Interviewer: What is the target, and where does the binder sit?

Designer: It is a bacterial DUF6894 domain-containing protein, possibly just one domain of it. A nanobody covers one face of a helix and the neighboring strands and loops. Every structure here, and every gain, loss or tie, is a computed estimate rather than a measurement.

Interviewer: These are the sequences, numbered sequentially along each chain, not by an antibody scheme.

Target: MPIFFIHSRRGGEIVRDVEGQELPGLEAAQAAATATVRELLADEIKHAKGPTLEAMIIADENGKELMTVRAKDILPEPLK

Starting nanobody: QVQLQESGGGLVQAGDSLRLSCAASGRRAGNHSMGWFRQAPGKEREFVAGIMWYGGSTHYADFVKGRFTISRDNVKNTVYLQMNSLKPEDTAVYYCAAAKFFVPSEFERFVQYWGQGTQVTVSS

Backbone model:
Amino acid sequence: MPIFFIHSRRGGEIVRDVEGQELPGLEAAQAAATATVRELLADEIKHAKGPTLEAMIIADENGKELMTVRAKDILPEPLK
Amino acid sequence: QVQLQESGGGLVQAGDSLRLSCAASGRRAGNHSMGWFRQAPGKEREFVAGIMWYGGSTHYADFVKGRFTISRDNVKNTVYLQMNSLKPEDTAVYYCAAAKFFVPSEFERFVQYWGQGTQVTVSS
């Protein structure tokens, strides 16, 4: 299985994944990142704890950024 | 690098309670979703419970049925599994797990770090 590195941008800083992990492919990584960002946004609205997650960045072993899942591109249901 | 160390396992009788702990150490230890898995002899490892970054969102396997509660202390970077009403079928090695994603239905697929495991034995 290919190895992906999952970095996150929080509070304007990038927290780098230095070890990576084997994943079935980019599509699986993207779906997991999207689900995670969506869940974290909902949780942060309720609790407002810690630095805000701005993006998850999926990179390969050579450091090439393959996909960026940005929080602002995830449209949550409007709060009433 | 994140390192996970479980503790709190032991031998108990059916109906007893135990509290497992998982201390997470290393740089960026607070930037992972955490979970508990278990593996009984001759069986596949199975998900027990998971908790989101910084707490809040949790998810439990159906067999838990309200008997177990996952929680975390963000100051200590420690995750707990409170196990109540233990049954002999809960006998297993319990593993702590850390992942960059929170996808409860596929949590194991995305685990980045595993602990060494702690034995829980429930006698009838």

What happens with threonine in place of Gln112, in the binder's CDR3?

Designer: Computed binding stays about level. Gln112 hydrogen-bonds to the target's Asp17 and Gly20 backbone and rests against its Gln21. Threonine keeps only the Gln21 contact, but new interactions, including a salt bridge from binder Lys100 to Asp17, may compensate. The starting design remains the current lead.

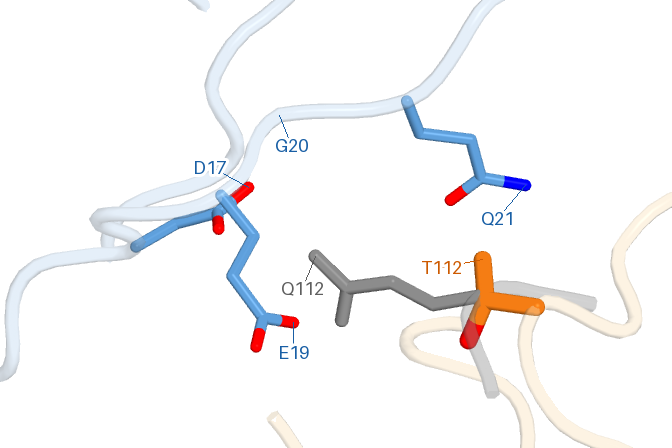
Threonine in place of Gln112 near target Asp17, Gly20 and Gln21, with the old side chain gray, the new one orange and target residues blue. Dashes in these pictures mark polar contacts in a single prediction; the description keeps to bonds found in a majority of the models.

Interviewer: And arginine in place of Phe101, also in CDR3?

Designer: The modelled interface deteriorates sharply. Phe101 lies against the target's Ile6, Ala32, Ala33 and Met56, and the mutant has no reliable pose. That greasy patch probably cannot accommodate a charge.

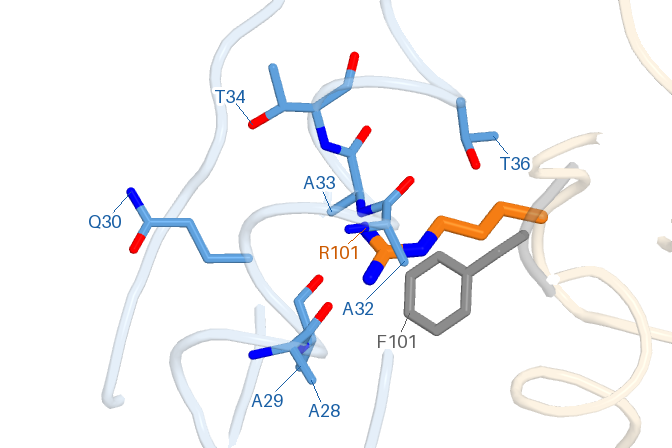
Arginine in place of Phe101, laid onto the earlier pose, near target Ala32, Ala33 and Thr36.

Interviewer: What about glutamate in place of Tyr54, in CDR2?

Designer: The calculation is essentially indifferent, so tyrosine stays. Both side chains touch the target's Arg10, and glutamate adds a salt bridge to it and a hydrogen bond to target Thr52. The cost of taking a charge out of water may cancel those gains, and binder Gln1 also loses contact with target Glu19.

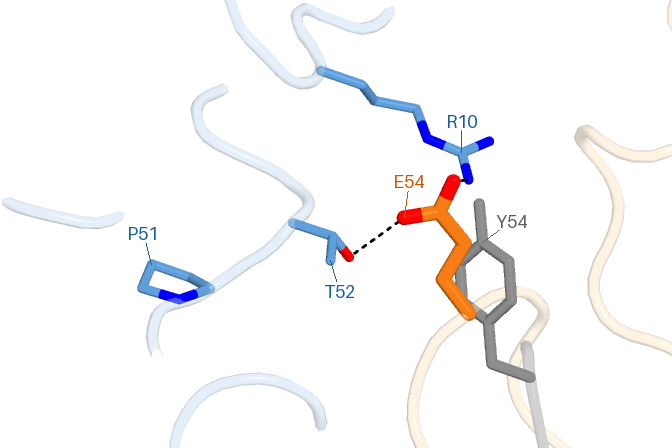
Glutamate in place of Tyr54, with target Arg10 and Thr52.

Interviewer: Valine in place of Met52, in the same loop?

Designer: Predicted affinity hardly moves, and the mutation is not kept. Methionine reaches the target's Glu39 and Leu40, the shorter valine only Leu40. Fresh contacts from binder Trp53 and Gly56 perhaps make up the difference.

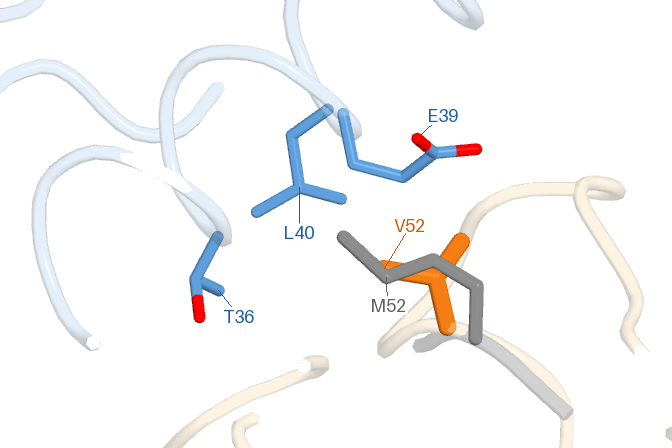
Valine in place of Met52, with target Glu39 and Leu40.

Interviewer: How does glycine in place of Gln112 fare?

Designer: Computed binding goes down, and the complex cannot be modelled with confidence. Glycine has no side chain to hydrogen-bond or to lean on the target's Gln21, as even threonine does, and it may loosen the loop.

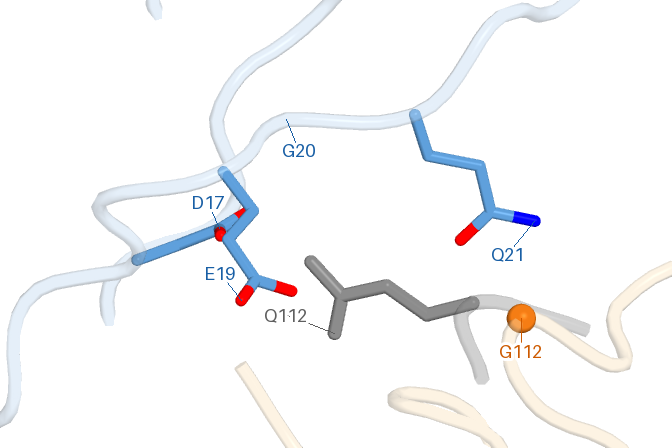
Glycine in place of Gln112, with target Asp17, Gly20 and Gln21.

Interviewer: And aspartate in place of Gln112?

Designer: That is strongly disfavored by the calculation, with no dependable pose. It swaps a neutral hydrogen-bond donor for a negative charge near the target's Asp17 and Glu19, so repulsion is a likely cause.

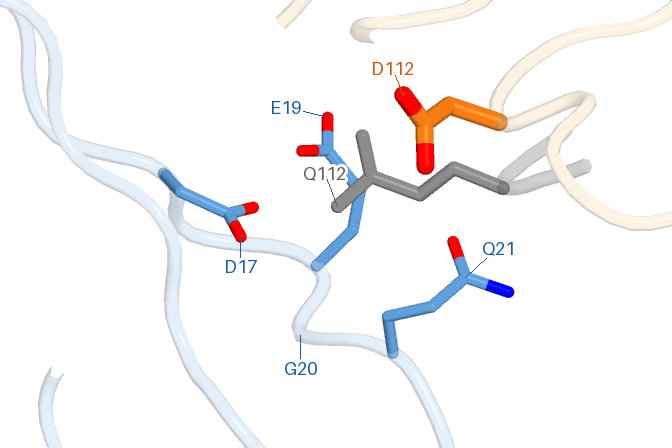
Aspartate in place of Gln112, with target Asp17 and Glu19.

Interviewer: In CDR1, what does tryptophan in place of Arg28 do?

Designer: The modelled interface improves, and this mutant becomes the current lead. Both residues touch the target's Val15, so the contacts alone don't explain the gain. An aromatic ring may simply suit that nonpolar neighbor better.

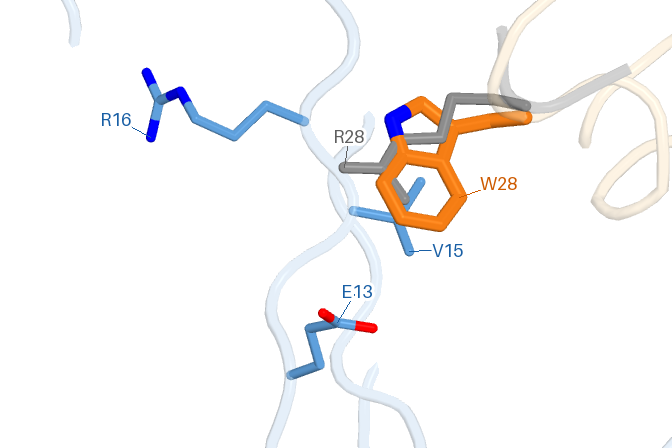
Tryptophan in place of Arg28, with target Glu13, Val15 and Arg16.

Interviewer: Arginine in place of Gly55, in CDR2?

Designer: It is expected to reduce affinity greatly. Gly55 only grazes the target's Asp43, and the mutant finds no convincing placement. Arginine may be too bulky here, or the loop may need a backbone shape that glycine adopts more easily.

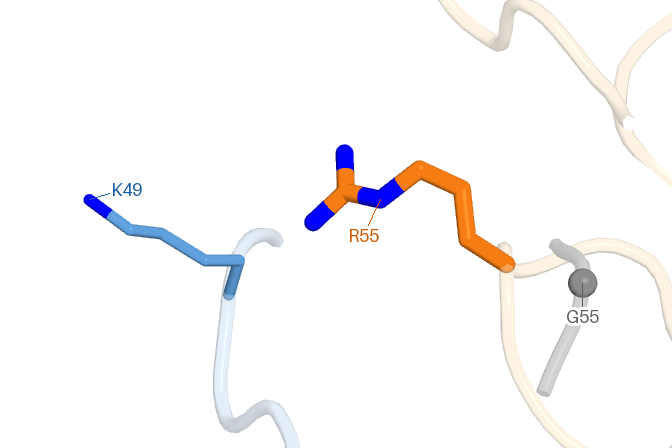
Arginine in place of Gly55, with target Lys49.

Interviewer: Next door, histidine in place of Gly56?

Designer: Computed binding goes up, making this the current lead, with Trp28 retained. Glycine scarcely reaches the target's Asp43 and His47, whereas histidine sits against both and hydrogen-bonds to Asp43. That apparently outweighs the loss of binder Ser57's bond to Asp43 and of Trp28's contact with target Val15.

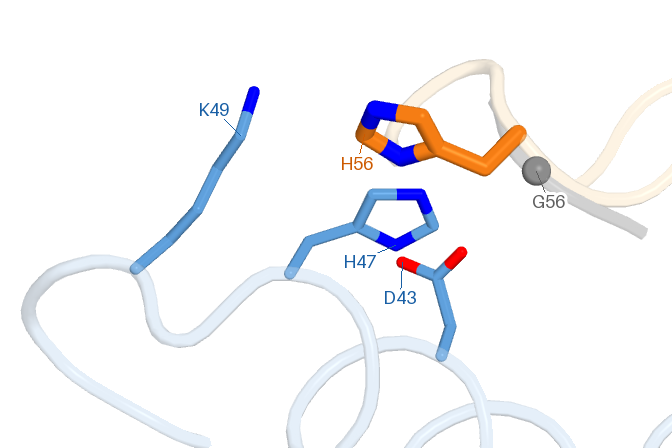
Histidine in place of Gly56, with target Asp43 and His47.

Interviewer: What about leucine in place of Phe102, in CDR3?

Designer: The calculation disfavors it heavily and gives no trustworthy pose. Phe102 lies against the target's Glu39 while its backbone hydrogen-bonds to target Thr36. Leucine could in principle keep that bond, so the missing flat ring is the likelier problem.

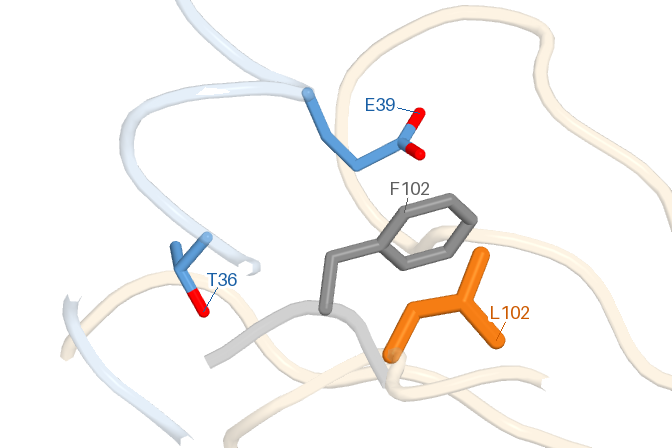
Leucine in place of Phe102, with target Thr36 and Glu39.

Interviewer: Tyrosine in place of Lys100, in that same loop?

Designer: Predicted binding falls steeply, and the docking becomes uncertain. Lysine touches the target's Ile6 and Asp17, offering a flexible hydrocarbon stem and a positive tip near an acid. A rigid, neutral ring presumably matches that mixed surface poorly.

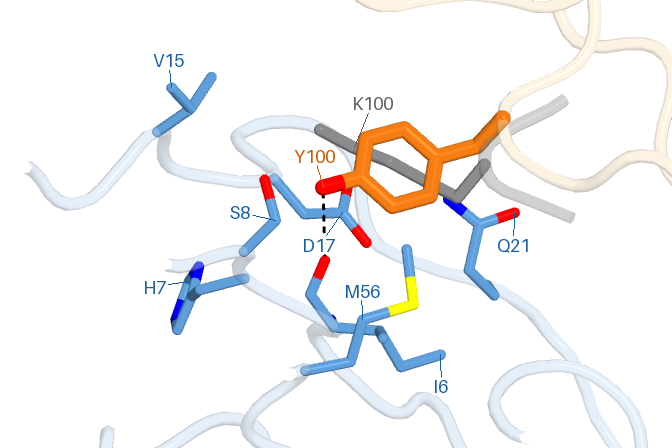
Tyrosine in place of Lys100, with target Ile6, Asp17 and Met56.

Interviewer: What does threonine in place of Gln112 do in the current lead?

Designer: This time the modelled interface deteriorates. Again the hydrogen bonds to the target's Asp17 and Gly20 vanish and binder Lys100 gains its salt bridge. Binder Ser57 now touches target Asp43, while binder Met52 leaves target Thr36. The contacts don't clearly explain the different outcome, but a mutation that is neutral in one background can be costly in another.

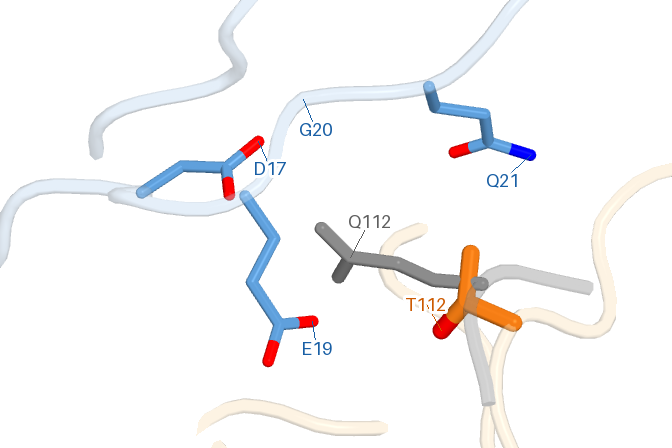
Threonine in place of Gln112, with target Asp17, Gly20 and Gln21.

Interviewer: And aspartate in place of Tyr54?

Designer: It is expected to reduce affinity. In the current lead, tyrosine hydrogen-bonds to the target's Arg10 and lies against both Arg10 and Leu40. Aspartate loses these contacts and puts its charge near target Asp43, and gains in CDR1 don't make up for it. Unlike the glutamate tried earlier, it is probably too short to pair with Arg10.

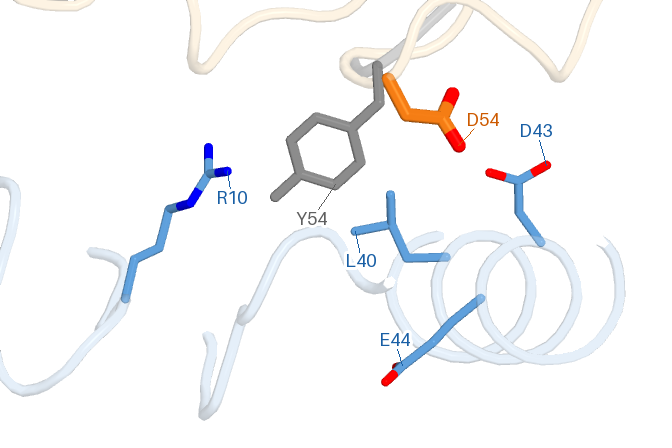
Aspartate in place of Tyr54, with target Arg10, Leu40 and Asp43.

Interviewer: Lysine in place of Asn31, in CDR1?

Designer: Computed binding goes down a long way. Asparagine's hydrogen bond to the target's Ser8 gives way to a contact with its Val15. Binder Trp28 regains Val15 too, but Gln1 loses target Glu19. The broken bond and a positive charge near target Arg10 may both contribute, though the size of the drop is hard to explain.

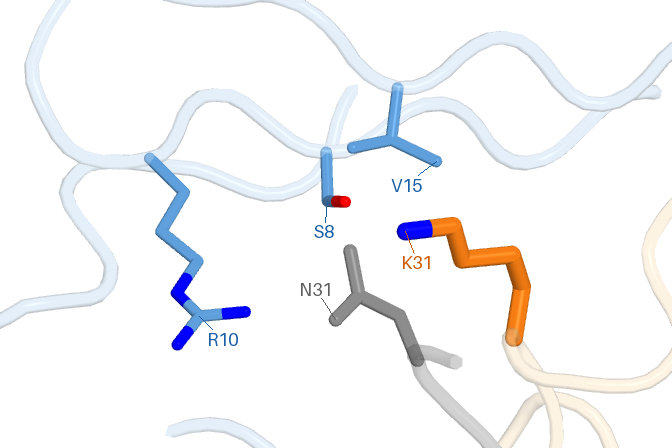
Lysine in place of Asn31, with target Ser8, Arg10 and Val15.

Interviewer: Isoleucine in place of Phe110, in CDR3?

Designer: The modelled interface deteriorates badly, leaving no credible pose. Phe110 covers the target's Leu23 and Ala32, and its backbone hydrogen-bonds to target Gln21. Isoleucine is also hydrophobic, but its shorter, branched shape probably cannot span that surface.

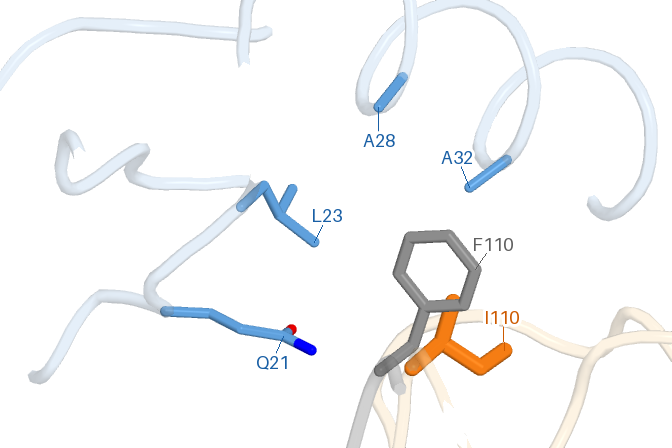
Isoleucine in place of Phe110, with target Gln21, Leu23 and Ala32.

Interviewer: What about tryptophan in place of Phe102?

Designer: This mutant is favored by the calculation and becomes the current lead. It keeps the backbone bond to the target's Thr36 and the contact with its Glu39, while binder Met52 trades Thr36 for target Asp43. Position 102 has the same partners as before, but a broader ring may cover them better, which would also fit the leucine result.

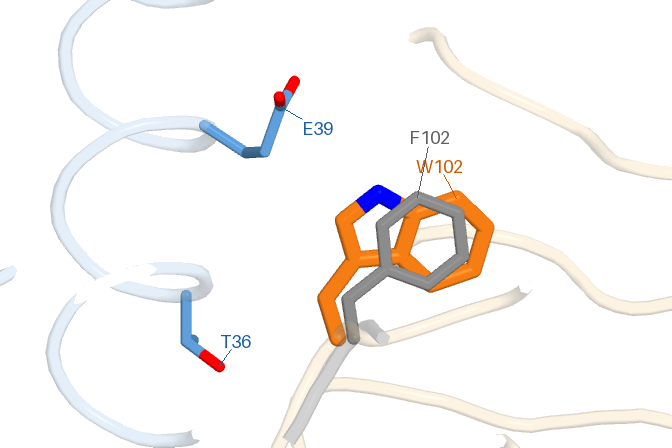
Tryptophan in place of Phe102, with target Thr36 and Glu39.

Interviewer: And lysine in place of Phe101?

Designer: Predicted affinity drops sharply, and no pose is well supported. The phenylalanine here nestles among the target's Ile6, Leu23, Ala32, Ala33 and Met56. As with arginine, burying a charge among them is the probable penalty.

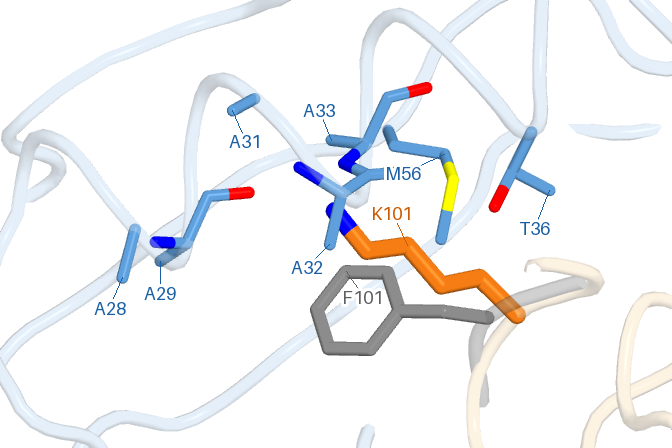
Lysine in place of Phe101, laid onto the earlier pose, near target Ala32, Ala33 and Met56.

Interviewer: Which design comes out best overall?

Designer: The one with tryptophan in place of Arg28, histidine in place of Gly56 and tryptophan in place of Phe102. It is expected to bind far better than the starting design, although its modelled interface is only moderately confident.

Final nanobody: QVQLQESGGGLVQAGDSLRLSCAASGRWAGNHSMGWFRQAPGKEREFVAGIMWYGHSTHYADFVKGRFTISRDNVKNTVYLQMNSLKPEDTAVYYCAAAKFWVPSEFERFVQYWGQGTQVTVSS

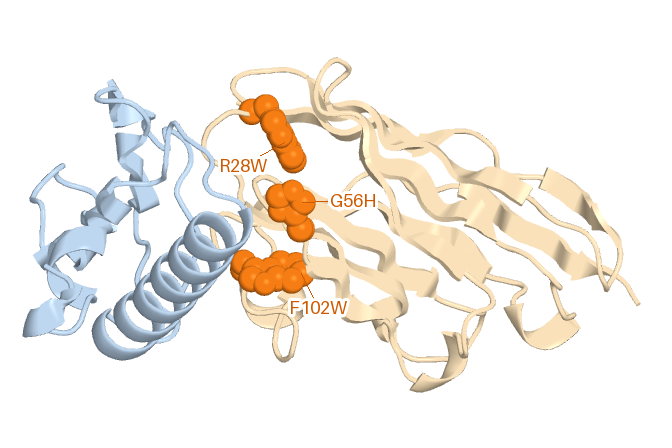
The final complex, with the target pale blue, the binder pale orange and the side chains that differ from the start as orange spheres.

Interviewer: So what does this target want from a binder?

Designer: The predictions favor an aromatic core in CDR3: Phe101 on the hydrophobic patch around the target's Ile6 and Met56, Phe110 over its Leu23 and Ala32, and a broad ring at binder position 102 against its Glu39. Around that core, they favor the binder's Lys100 and Gln112 beside target Asp17, Asn31 near target Ser8, and His56 against target Asp43 and His47. Tryptophan is preferred at binder position 28, though it makes no clear contact in the final model. Positions 52 and 54 look more tolerant, accepting valine and glutamate respectively in the starting design.

The calculations argue against positive charge at binder positions 101 and 31, aliphatic replacements for the rings at 102 and 110, tyrosine at 100, arginine at 55, a shortened side chain at 112, and aspartate at 54 or 112, where the target's own acids lie close.